Interviewer: What surface does the binder cover on this target, a bacterial MIP18 family-like domain-containing protein?

Designer: A largely hydrophobic patch of loops and helices, with some charged residues. The 79-residue minibinder lays its third helix across it. All structures and binding effects here are computed from modelled interfaces, not measured.

Interviewer: The target sequence is: MKRKDVWERLNTVEHPEIAASLIDLGMILDVTVDGNTAKLALAFPMNNIPQAVVDAVVNSISEAVKDLGLEIKTELFEMSPEARENFLAQARANWKGPI

The starting binder is: FREFIAQFDPETRREAEEIHDRSQARLEAVRRRYAAAGGRSAAAAREKRRQERAIVLGMFFKIVFAIFDREERERRRQQ

The predicted pose of the binder on its target:
């Protein structure tokens, strides 16, 4: 399984209340594929993110790649200021959930 | 959750708690909707979890919006 194929699959993963992929939001920085393992670099707009939020993101990704048979490992990062501004702009522009 | 919002000012914490309370009510509604089905079907259990994840992430994004909207307003007011 090539990195490009995994990345394209991940680009289909959207948050249900935002019409933008997790990649467009800057929440998935990179993927590295080694054998049957995909290591994901995930980013959040601040630190101390509640585990329930982290789990929700990881589980959404895992479900999207389930049919690829990959083991998912994640490493968490805090967004740079530029990445955070993009995250906010994309989320506000594409927000479709309740306020 | 409390550790997450403890880093913010009292007004932001209050808004985050209100968003959290509304999201908890939505989670409870999802749980009631699937209570009879959740132990009888794997498909229903997956759908329940998908809806729960959507609510949790939506809560987070709304809290993040509140944090940064408040910081932007404060920055402008101080100019």
């Amino acid at each position: 399984m090539k990195r490009k194929d995994v990345w394209e699959r991940l680009n289909t993963v959207e948050h249900p209340e935002i019409a933008a992929s997790l990649i467009d939001l800057g929440m998935i920085l990179d993927v590295t594929v080694d054998g049957n393992t995909a290591k994901l670099a995930l980013a959040f707009p601040m630190n101390n993110i509640p585990q329930a939020v982290v789990d929700a993101v990881v589980n959404s990704i895992s479900e999207a790649v389930k049919d690829l048979g990959l083991e998912i490992k994640t490493e968490l990062f805090e967004m740079s200021p530029e990445a955070r501004e993009n995250f906010l702009a994309q989320a506000r522009a594409n927000w479709k959930g309740p306020i | 959750f409390r550790e997450f919002i403890a880093q913010f000012d009292p007004e932001t914490r209050r808004e985050a708690e209100e968003i959290h309370d509304r999201s908890q009510a939505r989670l409870e509604a999802v749980r009631r909707r699937y209570a009879a089905a959740g132990g009888r079907s794997a498909a229903a259990a997956r759908e329940k979890r998908r809806q729960e994840r959507a609510i949790v992430l939506g809560m987070f994004f709304k809290i993040v919006f509140a944090i940064f909207d408040r910081e932007e307003r404060e920055r402008r007011r101080q100019q």

Each mutant carries swaps in the best binder so far, the parent. Binder Gly58 makes a backbone hydrogen bond to target His15, and Lys62 rests against target Trp95 and Ile99. Is p.Gly58Glu/p.Lys62Glu a stronger or weaker binder?

Designer: Neither; predicted binding is comparable, so the parent stays. Glu58 meets target Glu17, a like charge, and Glu62 only grazes Trp95. New contacts elsewhere may compensate.

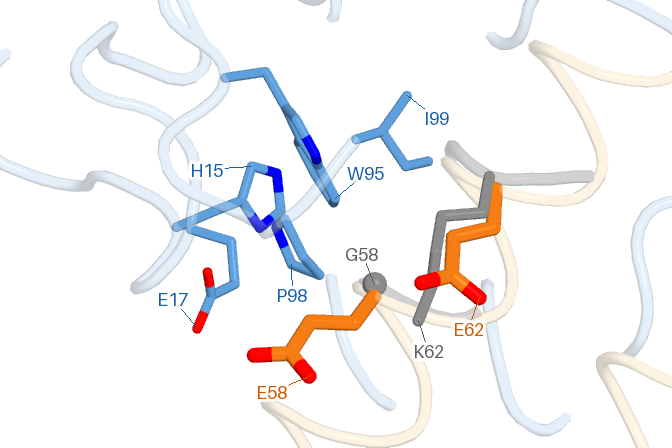
The p.Gly58Glu/p.Lys62Glu swaps, with old side chains gray, new ones orange, and target residues including His15, Glu17 and Trp95 blue. Dashes in these pictures mark polar contacts in a single prediction; only those that persist from model to model count as bonds in the text.

Interviewer: Binder Arg26 forms a salt bridge with target Glu17, and Phe60 nestles among target Phe44, Pro45, Ile49 and Val53. Does p.Arg26Lys/p.Phe60Ala improve binding?

Designer: No, predicted binding worsens. Lys26 hardly reaches Glu17, and Ala60 keeps only Val53. Losing the ring probably leaves a hydrophobic hollow unfilled, though either swap could be responsible.

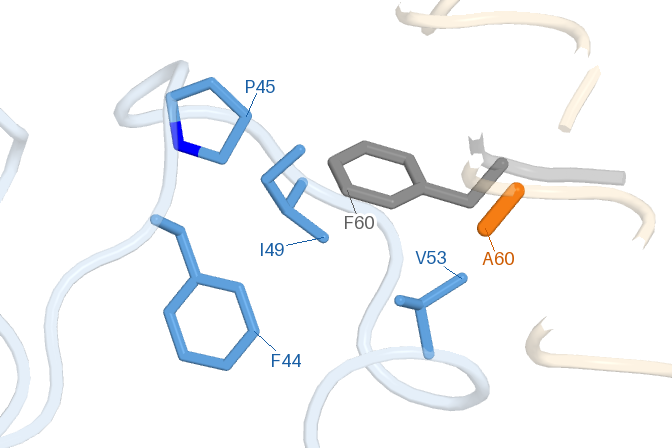
The p.Phe60Ala swap with target Phe44, Pro45, Ile49 and Val53.

Interviewer: Binder Phe4 touches target Met46, Ile49 and Pro50, while Arg50 pairs with target Glu63. Is p.Phe4Tyr/p.Arg50His deleterious?

Designer: Yes, in the prediction. The more polar Tyr4 lies against target Met46 and Asn48, and His50 loses the salt bridge. Either change could account for the decline.

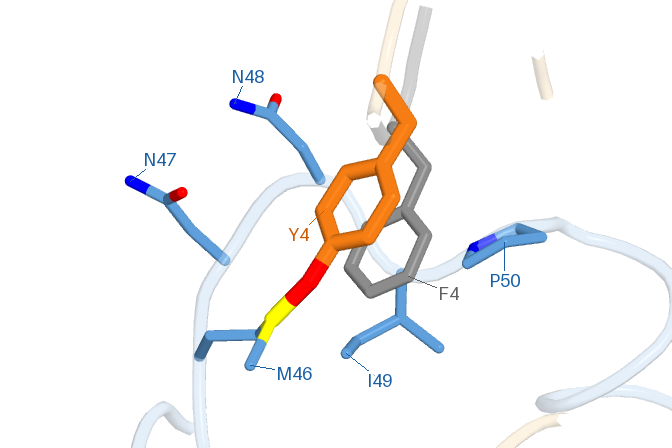
The p.Phe4Tyr swap beside the target loop from Met46 to Pro50.

Interviewer: Binder Glu18, on the second helix, has no lasting target contact. Would p.Glu18Arg bind more strongly or more weakly?

Designer: Neither, as modelled. Arginine also stays clear of the target, which probably explains why reversing the charge matters little.

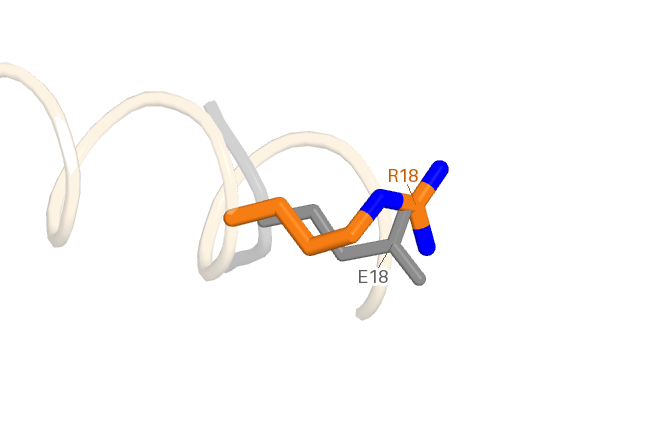
The p.Glu18Arg swap, with no target residue close enough to draw.

Interviewer: Binder Phe61 contacts target His15, Ile18, Met27, Phe87 and Trp95, and Phe65 contacts target Ala91, Arg92 and Trp95. Does p.Phe61Ala/p.Phe65Leu improve binding?

Designer: Yes, predicted binding improves, and this becomes the parent. Ala61 keeps just Trp95 and Leu65 just Ala91, but binder Val56, Leu57 and Val64 gain target Ala56, Pro16 and Phe87, respectively. Less bulk may let the helix settle better, although some other contacts go, including binder Arg26's salt bridge. Neither swap can take sole credit.

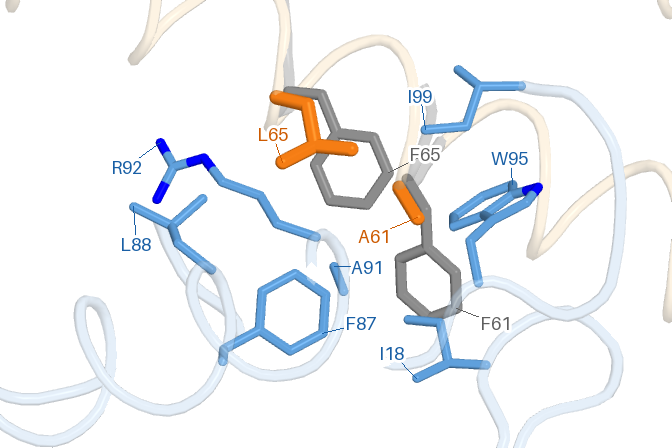
The p.Phe61Ala/p.Phe65Leu swaps with target Phe87, Ala91, Arg92 and Trp95.

Interviewer: Binder Leu57 now sits against target Pro16 and Ala56. Is p.Leu57Ala deleterious?

Designer: Yes, it is predicted to be. Alanine keeps Pro16 but loses Ala56, suggesting that leucine's length helps span the gap between the target's loop and helix.

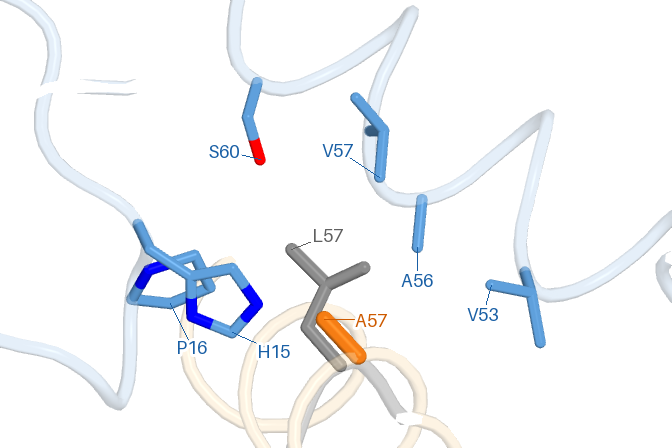
The p.Leu57Ala swap with target His15, Pro16, Ala56 and Val57.

Interviewer: Binder Phe4 covers target Met46, Ile49 and Pro50, while Phe8 only brushes Met46. Is p.Phe4Trp/p.Phe8Trp stronger or weaker?

Designer: Neither; computed binding is similar. Trp4 keeps the same partners, and Trp8 settles onto Met46 as binder Ile67 leaves it, perhaps an even trade.

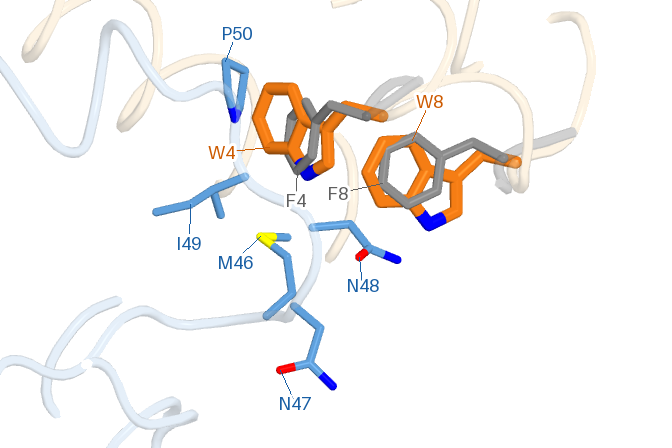
The p.Phe4Trp/p.Phe8Trp swaps with target Met46, Ile49 and Pro50.

Interviewer: Binder Gly58 now only skims target His15, Glu17 and Trp95. Does p.Gly58Ser improve binding?

Designer: No, the prediction is roughly neutral. Serine leans on Glu17, while binder Lys62 loses target Ile99. The small side chain seems to fit without a net benefit.

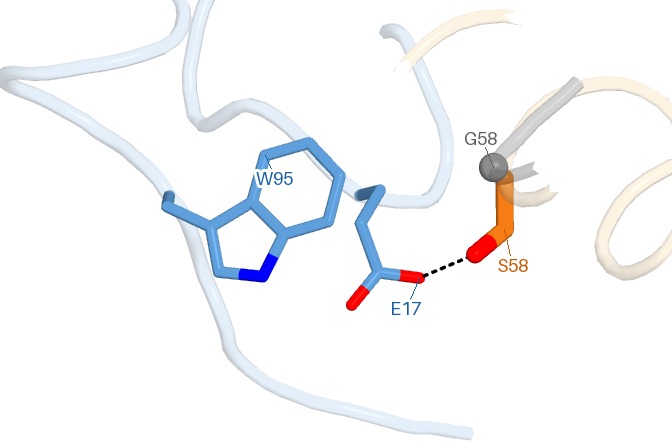
The p.Gly58Ser swap with target Glu17 and Trp95.

Interviewer: Binder Asp69 forms a salt bridge with target Arg92. Is p.Asp69Gly deleterious?

Designer: No, it is neutral as modelled, although glycine scarcely reaches Arg92. The bridge may be worth little, as is common when water competes for the charges.

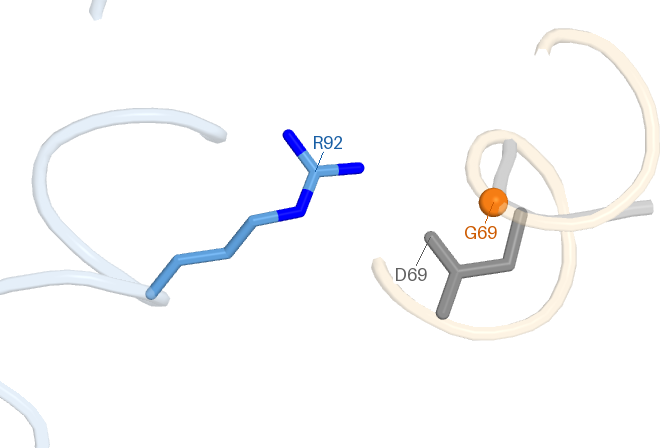
The p.Asp69Gly swap with target Arg92.

Interviewer: Binder Arg26 makes only glancing contact with target Glu17 in this parent. Would p.Arg26His be stronger or weaker?

Designer: Neither; expected binding is comparable. Histidine has no stable target contact, but there is apparently little to lose here.

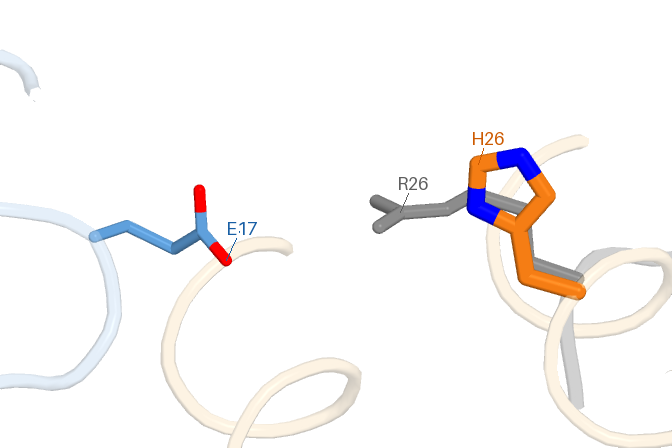
The p.Arg26His swap with target Glu17.

Interviewer: Binder Ala61 touches target Trp95, Leu65 touches target Ala91, and Phe68 covers target Met46, Arg84 and Leu88. Does p.Ala61Pro/p.Leu65Ala/p.Phe68Leu improve binding?

Designer: No, it makes predicted binding worse. Pro61 shifts to target Phe87, Ala65 loses Ala91, and Leu68 loses Met46. Thinner packing and proline's disruption of helical hydrogen bonds are both plausible causes.

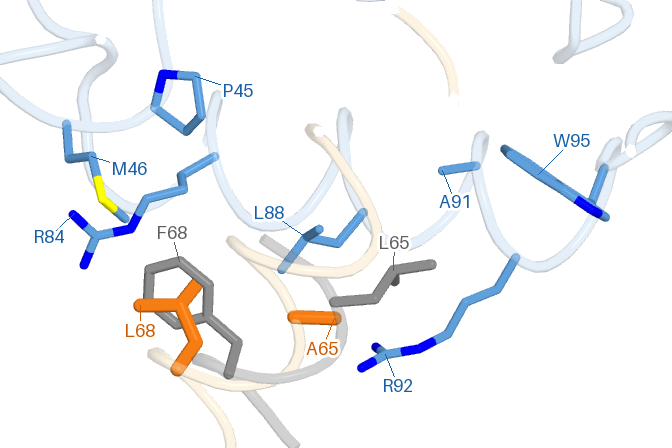
The p.Leu65Ala/p.Phe68Leu swaps with target Met46, Arg84, Leu88 and Ala91.

Interviewer: Binder Gly58, Ala61 and Lys62 all border target Trp95, with the lysine also on target Ile99. Is p.Gly58Val/p.Ala61Pro/p.Lys62Glu deleterious?

Designer: Yes, severely so in the prediction. No reliable binding arrangement emerges, so there are no new contacts to interpret. A beta-branched valine and a proline close together may distort the main binding helix.

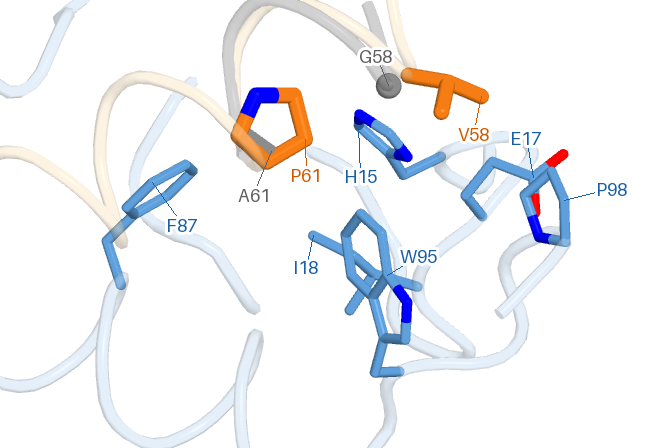
The p.Gly58Val/p.Ala61Pro swaps with target His15, Glu17, Phe87 and Trp95.

Interviewer: Binder Leu57 spans target Pro16 and Ala56, and Phe60 meets target Pro45, Ile49 and Val53. Is p.Leu57Phe/p.Phe60Tyr stronger or weaker?

Designer: Weaker, by prediction. Yet Phe57 reaches target His15, Pro16, Leu22, Met27 and Val57, and Tyr60 adds a hydrogen bond to target Met46's backbone. The extra bulk may unsettle other regions: binder Arg53 loses a hydrogen bond to target Ser60, and binder Lys62 leaves target Ile99.

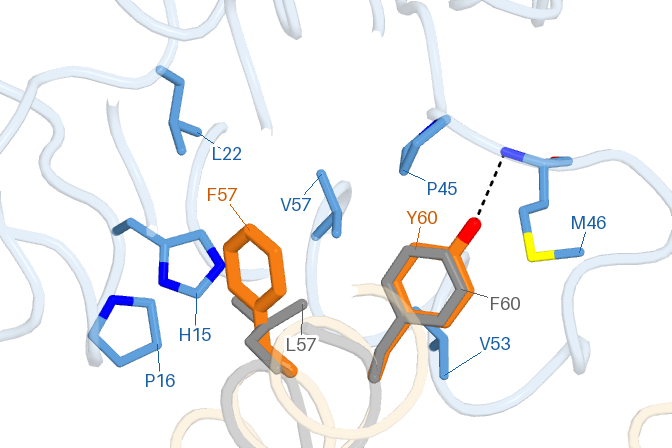
The p.Leu57Phe/p.Phe60Tyr swaps with target His15, Pro16, Leu22, Pro45 and Met46.

Interviewer: Binder Gly58 still lies just within reach of target His15, Glu17 and Trp95. Does p.Gly58Asn improve binding?

Designer: No, computed binding worsens, even though asparagine hydrogen-bonds to Glu17. The contacts don't explain this; stripping water from the amide might cost more than the bond returns.

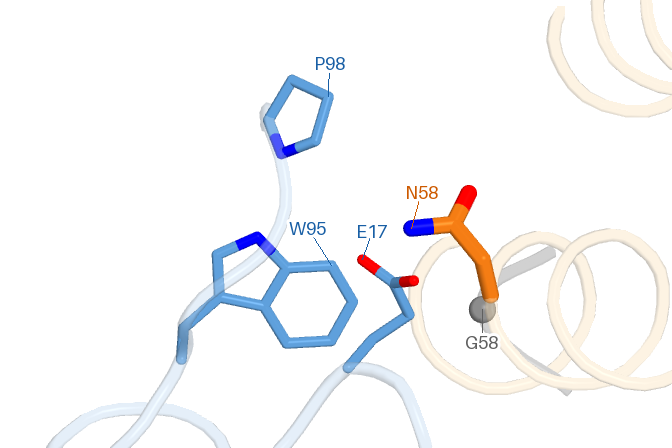
The p.Gly58Asn swap with target Glu17, Trp95 and Pro98.

Interviewer: Binder Phe4 rests on target Met46, Ile49 and Pro50, while the binder's own Glu17 and Glu18 have no regular target partners. Is p.Phe4Trp/p.Glu17Leu/p.Glu18Arg deleterious?

Designer: No, it is predicted to be advantageous and becomes the parent. Trp4 keeps those contacts, and Leu17 and Arg18 stay off the target. Binder Phe8 gains target Met46, and binder Leu57 gains target Val57. Trp4 and Arg18 each appear in neutral mutants, so Leu17 or the combination may matter, but nothing isolates the cause.

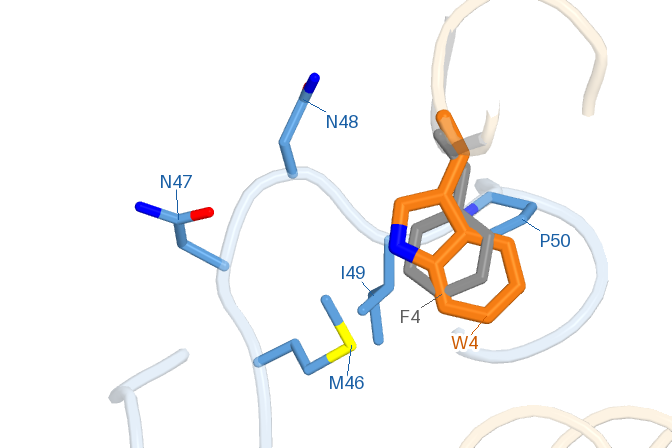
The p.Phe4Trp swap with target Met46, Ile49 and Pro50.

Interviewer: Binder Glu3 has no persistent target contact, and Ala54 sits against target Pro16. Would p.Glu3Met/p.Ala54Leu be stronger or weaker?

Designer: Far weaker, as modelled. Met3 stays off the target and Leu54 still touches Pro16, but binder Arg53 loses its salt bridge to target Glu63, and binder Leu57 loses target Val57. The larger residue at 54 may wedge the helix away, though it isn't tested alone.

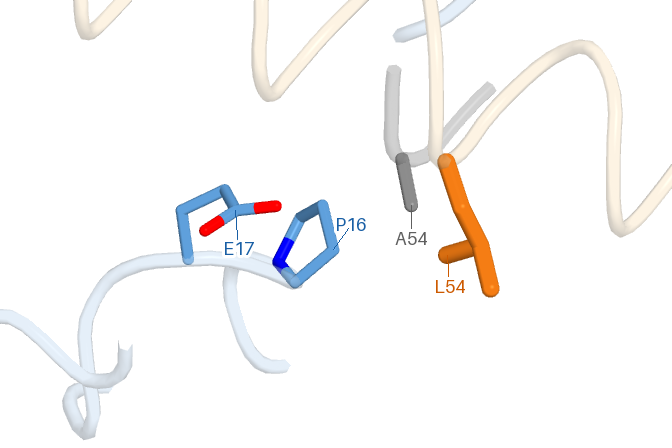
The p.Ala54Leu swap with target Pro16 and Glu17.

Interviewer: Binder Phe1 only grazes target Pro50. Does p.Phe1Met improve binding?

Designer: Yes, in the prediction, and it is carried forward into the parent. Met1 lies against Pro50, although binder Trp4 gives up target Ile49. A flexible chain probably fits around the proline more easily than a rigid ring does.

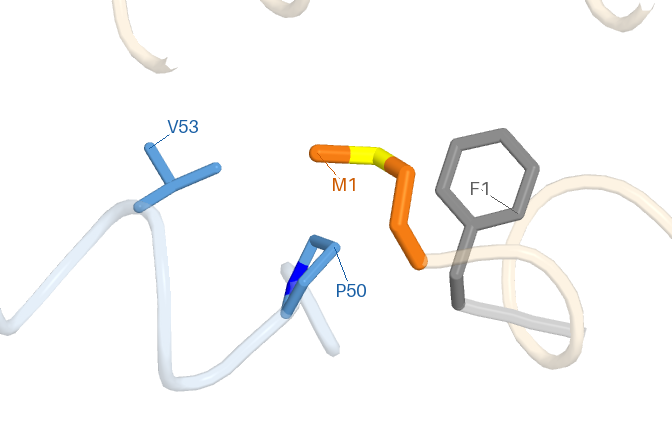
The p.Phe1Met swap with target Pro50 and Val53.

Interviewer: Binder Val56 contacts target Val53 and Ala56. Is p.Val56Ile deleterious?

Designer: No, the computed effect is neutral. Isoleucine keeps Val53 and loses Ala56, so either branched hydrophobic residue seems adequate.

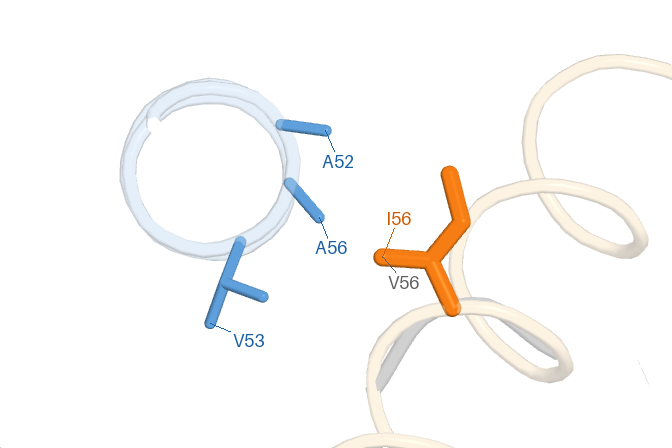
The p.Val56Ile swap with target Ala52, Val53 and Ala56.

Interviewer: In this parent, binder Arg26 again pairs with target Glu17, and Lys62 lies along target Trp95 and Ile99. Is p.Arg26Ala/p.Lys62Ile stronger or weaker?

Designer: Predicted binding is far weaker. Ala26 loses the salt bridge, while Ile62 keeps both partners. The bridge may matter now that it is formed, unlike in the parent that tolerates histidine, or isoleucine may suit the helix poorly. The effects can't be separated.

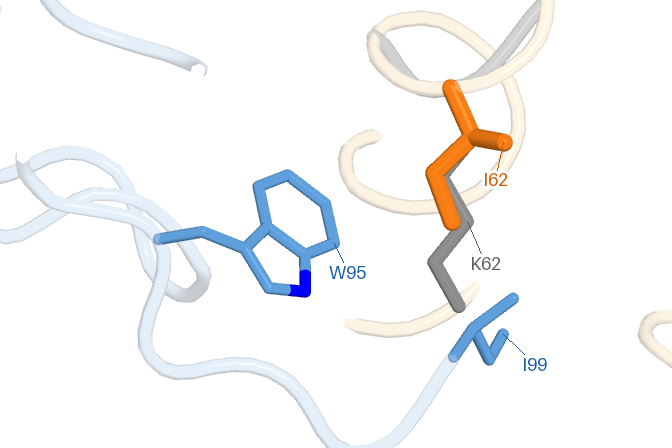
The p.Lys62Ile swap with target Trp95 and Ile99.

Interviewer: Which design is best overall?

Designer: The one carrying p.Phe1Met/p.Phe4Trp/p.Glu17Leu/p.Glu18Arg/p.Phe61Ala/p.Phe65Leu. It is predicted to bind far better than the start, with a confidently modelled interface.

Its sequence is: MREWIAQFDPETRREALRIHDRSQARLEAVRRRYAAAGGRSAAAAREKRRQERAIVLGMFAKIVLAIFDREERERRRQQ

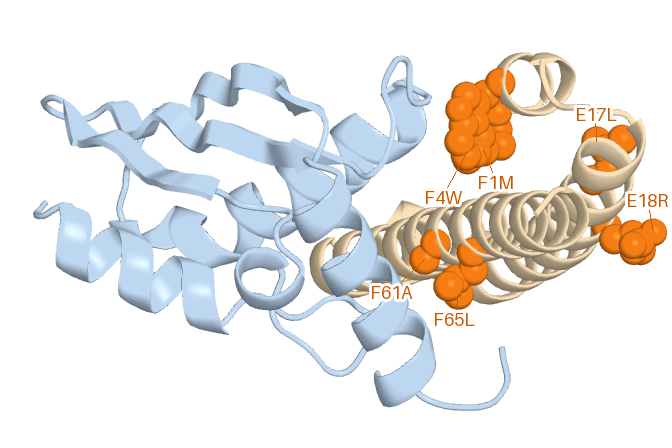
The final complex, with the target pale blue, the binder pale orange, and side chains that differ from the start as orange spheres.

Interviewer: What does this target want from a binder?

Designer: The predictions favor a hydrophobic helix face with carefully sized side chains. Binder Leu57 spans target Pro16, Ala56 and Val57, and binder Phe60 fits among target Pro45, Ile49 and Val53. Further along, they favor binder Ala61 and Leu65 together over two phenylalanines, with Phe68 retained against target Arg84 and Leu88. Small residues appear to suit binder positions 54 and 58, and valine or isoleucine serves at 56.

Around that core, the favored design covers target Met46 and Pro50 with binder Met1, Trp4 and Phe8. It keeps binder Arg26 and Arg53 opposite target Glu17 and Glu63, and binder Lys62 against target Trp95 and Ile99. The salt bridge from binder Asp69 looks dispensable.

Interviewer: And what should the binder avoid?

Designer: The predictions disfavor alanine at 57 and asparagine at 58. Less certainly, because the swaps come in combination, they argue against proline at 61, bulk at 54, removing the ring at 60, enlarging 57 and 60 together, and dropping the positive charges at both 26 and 62. They favor a well-seated helix over simply adding contacts.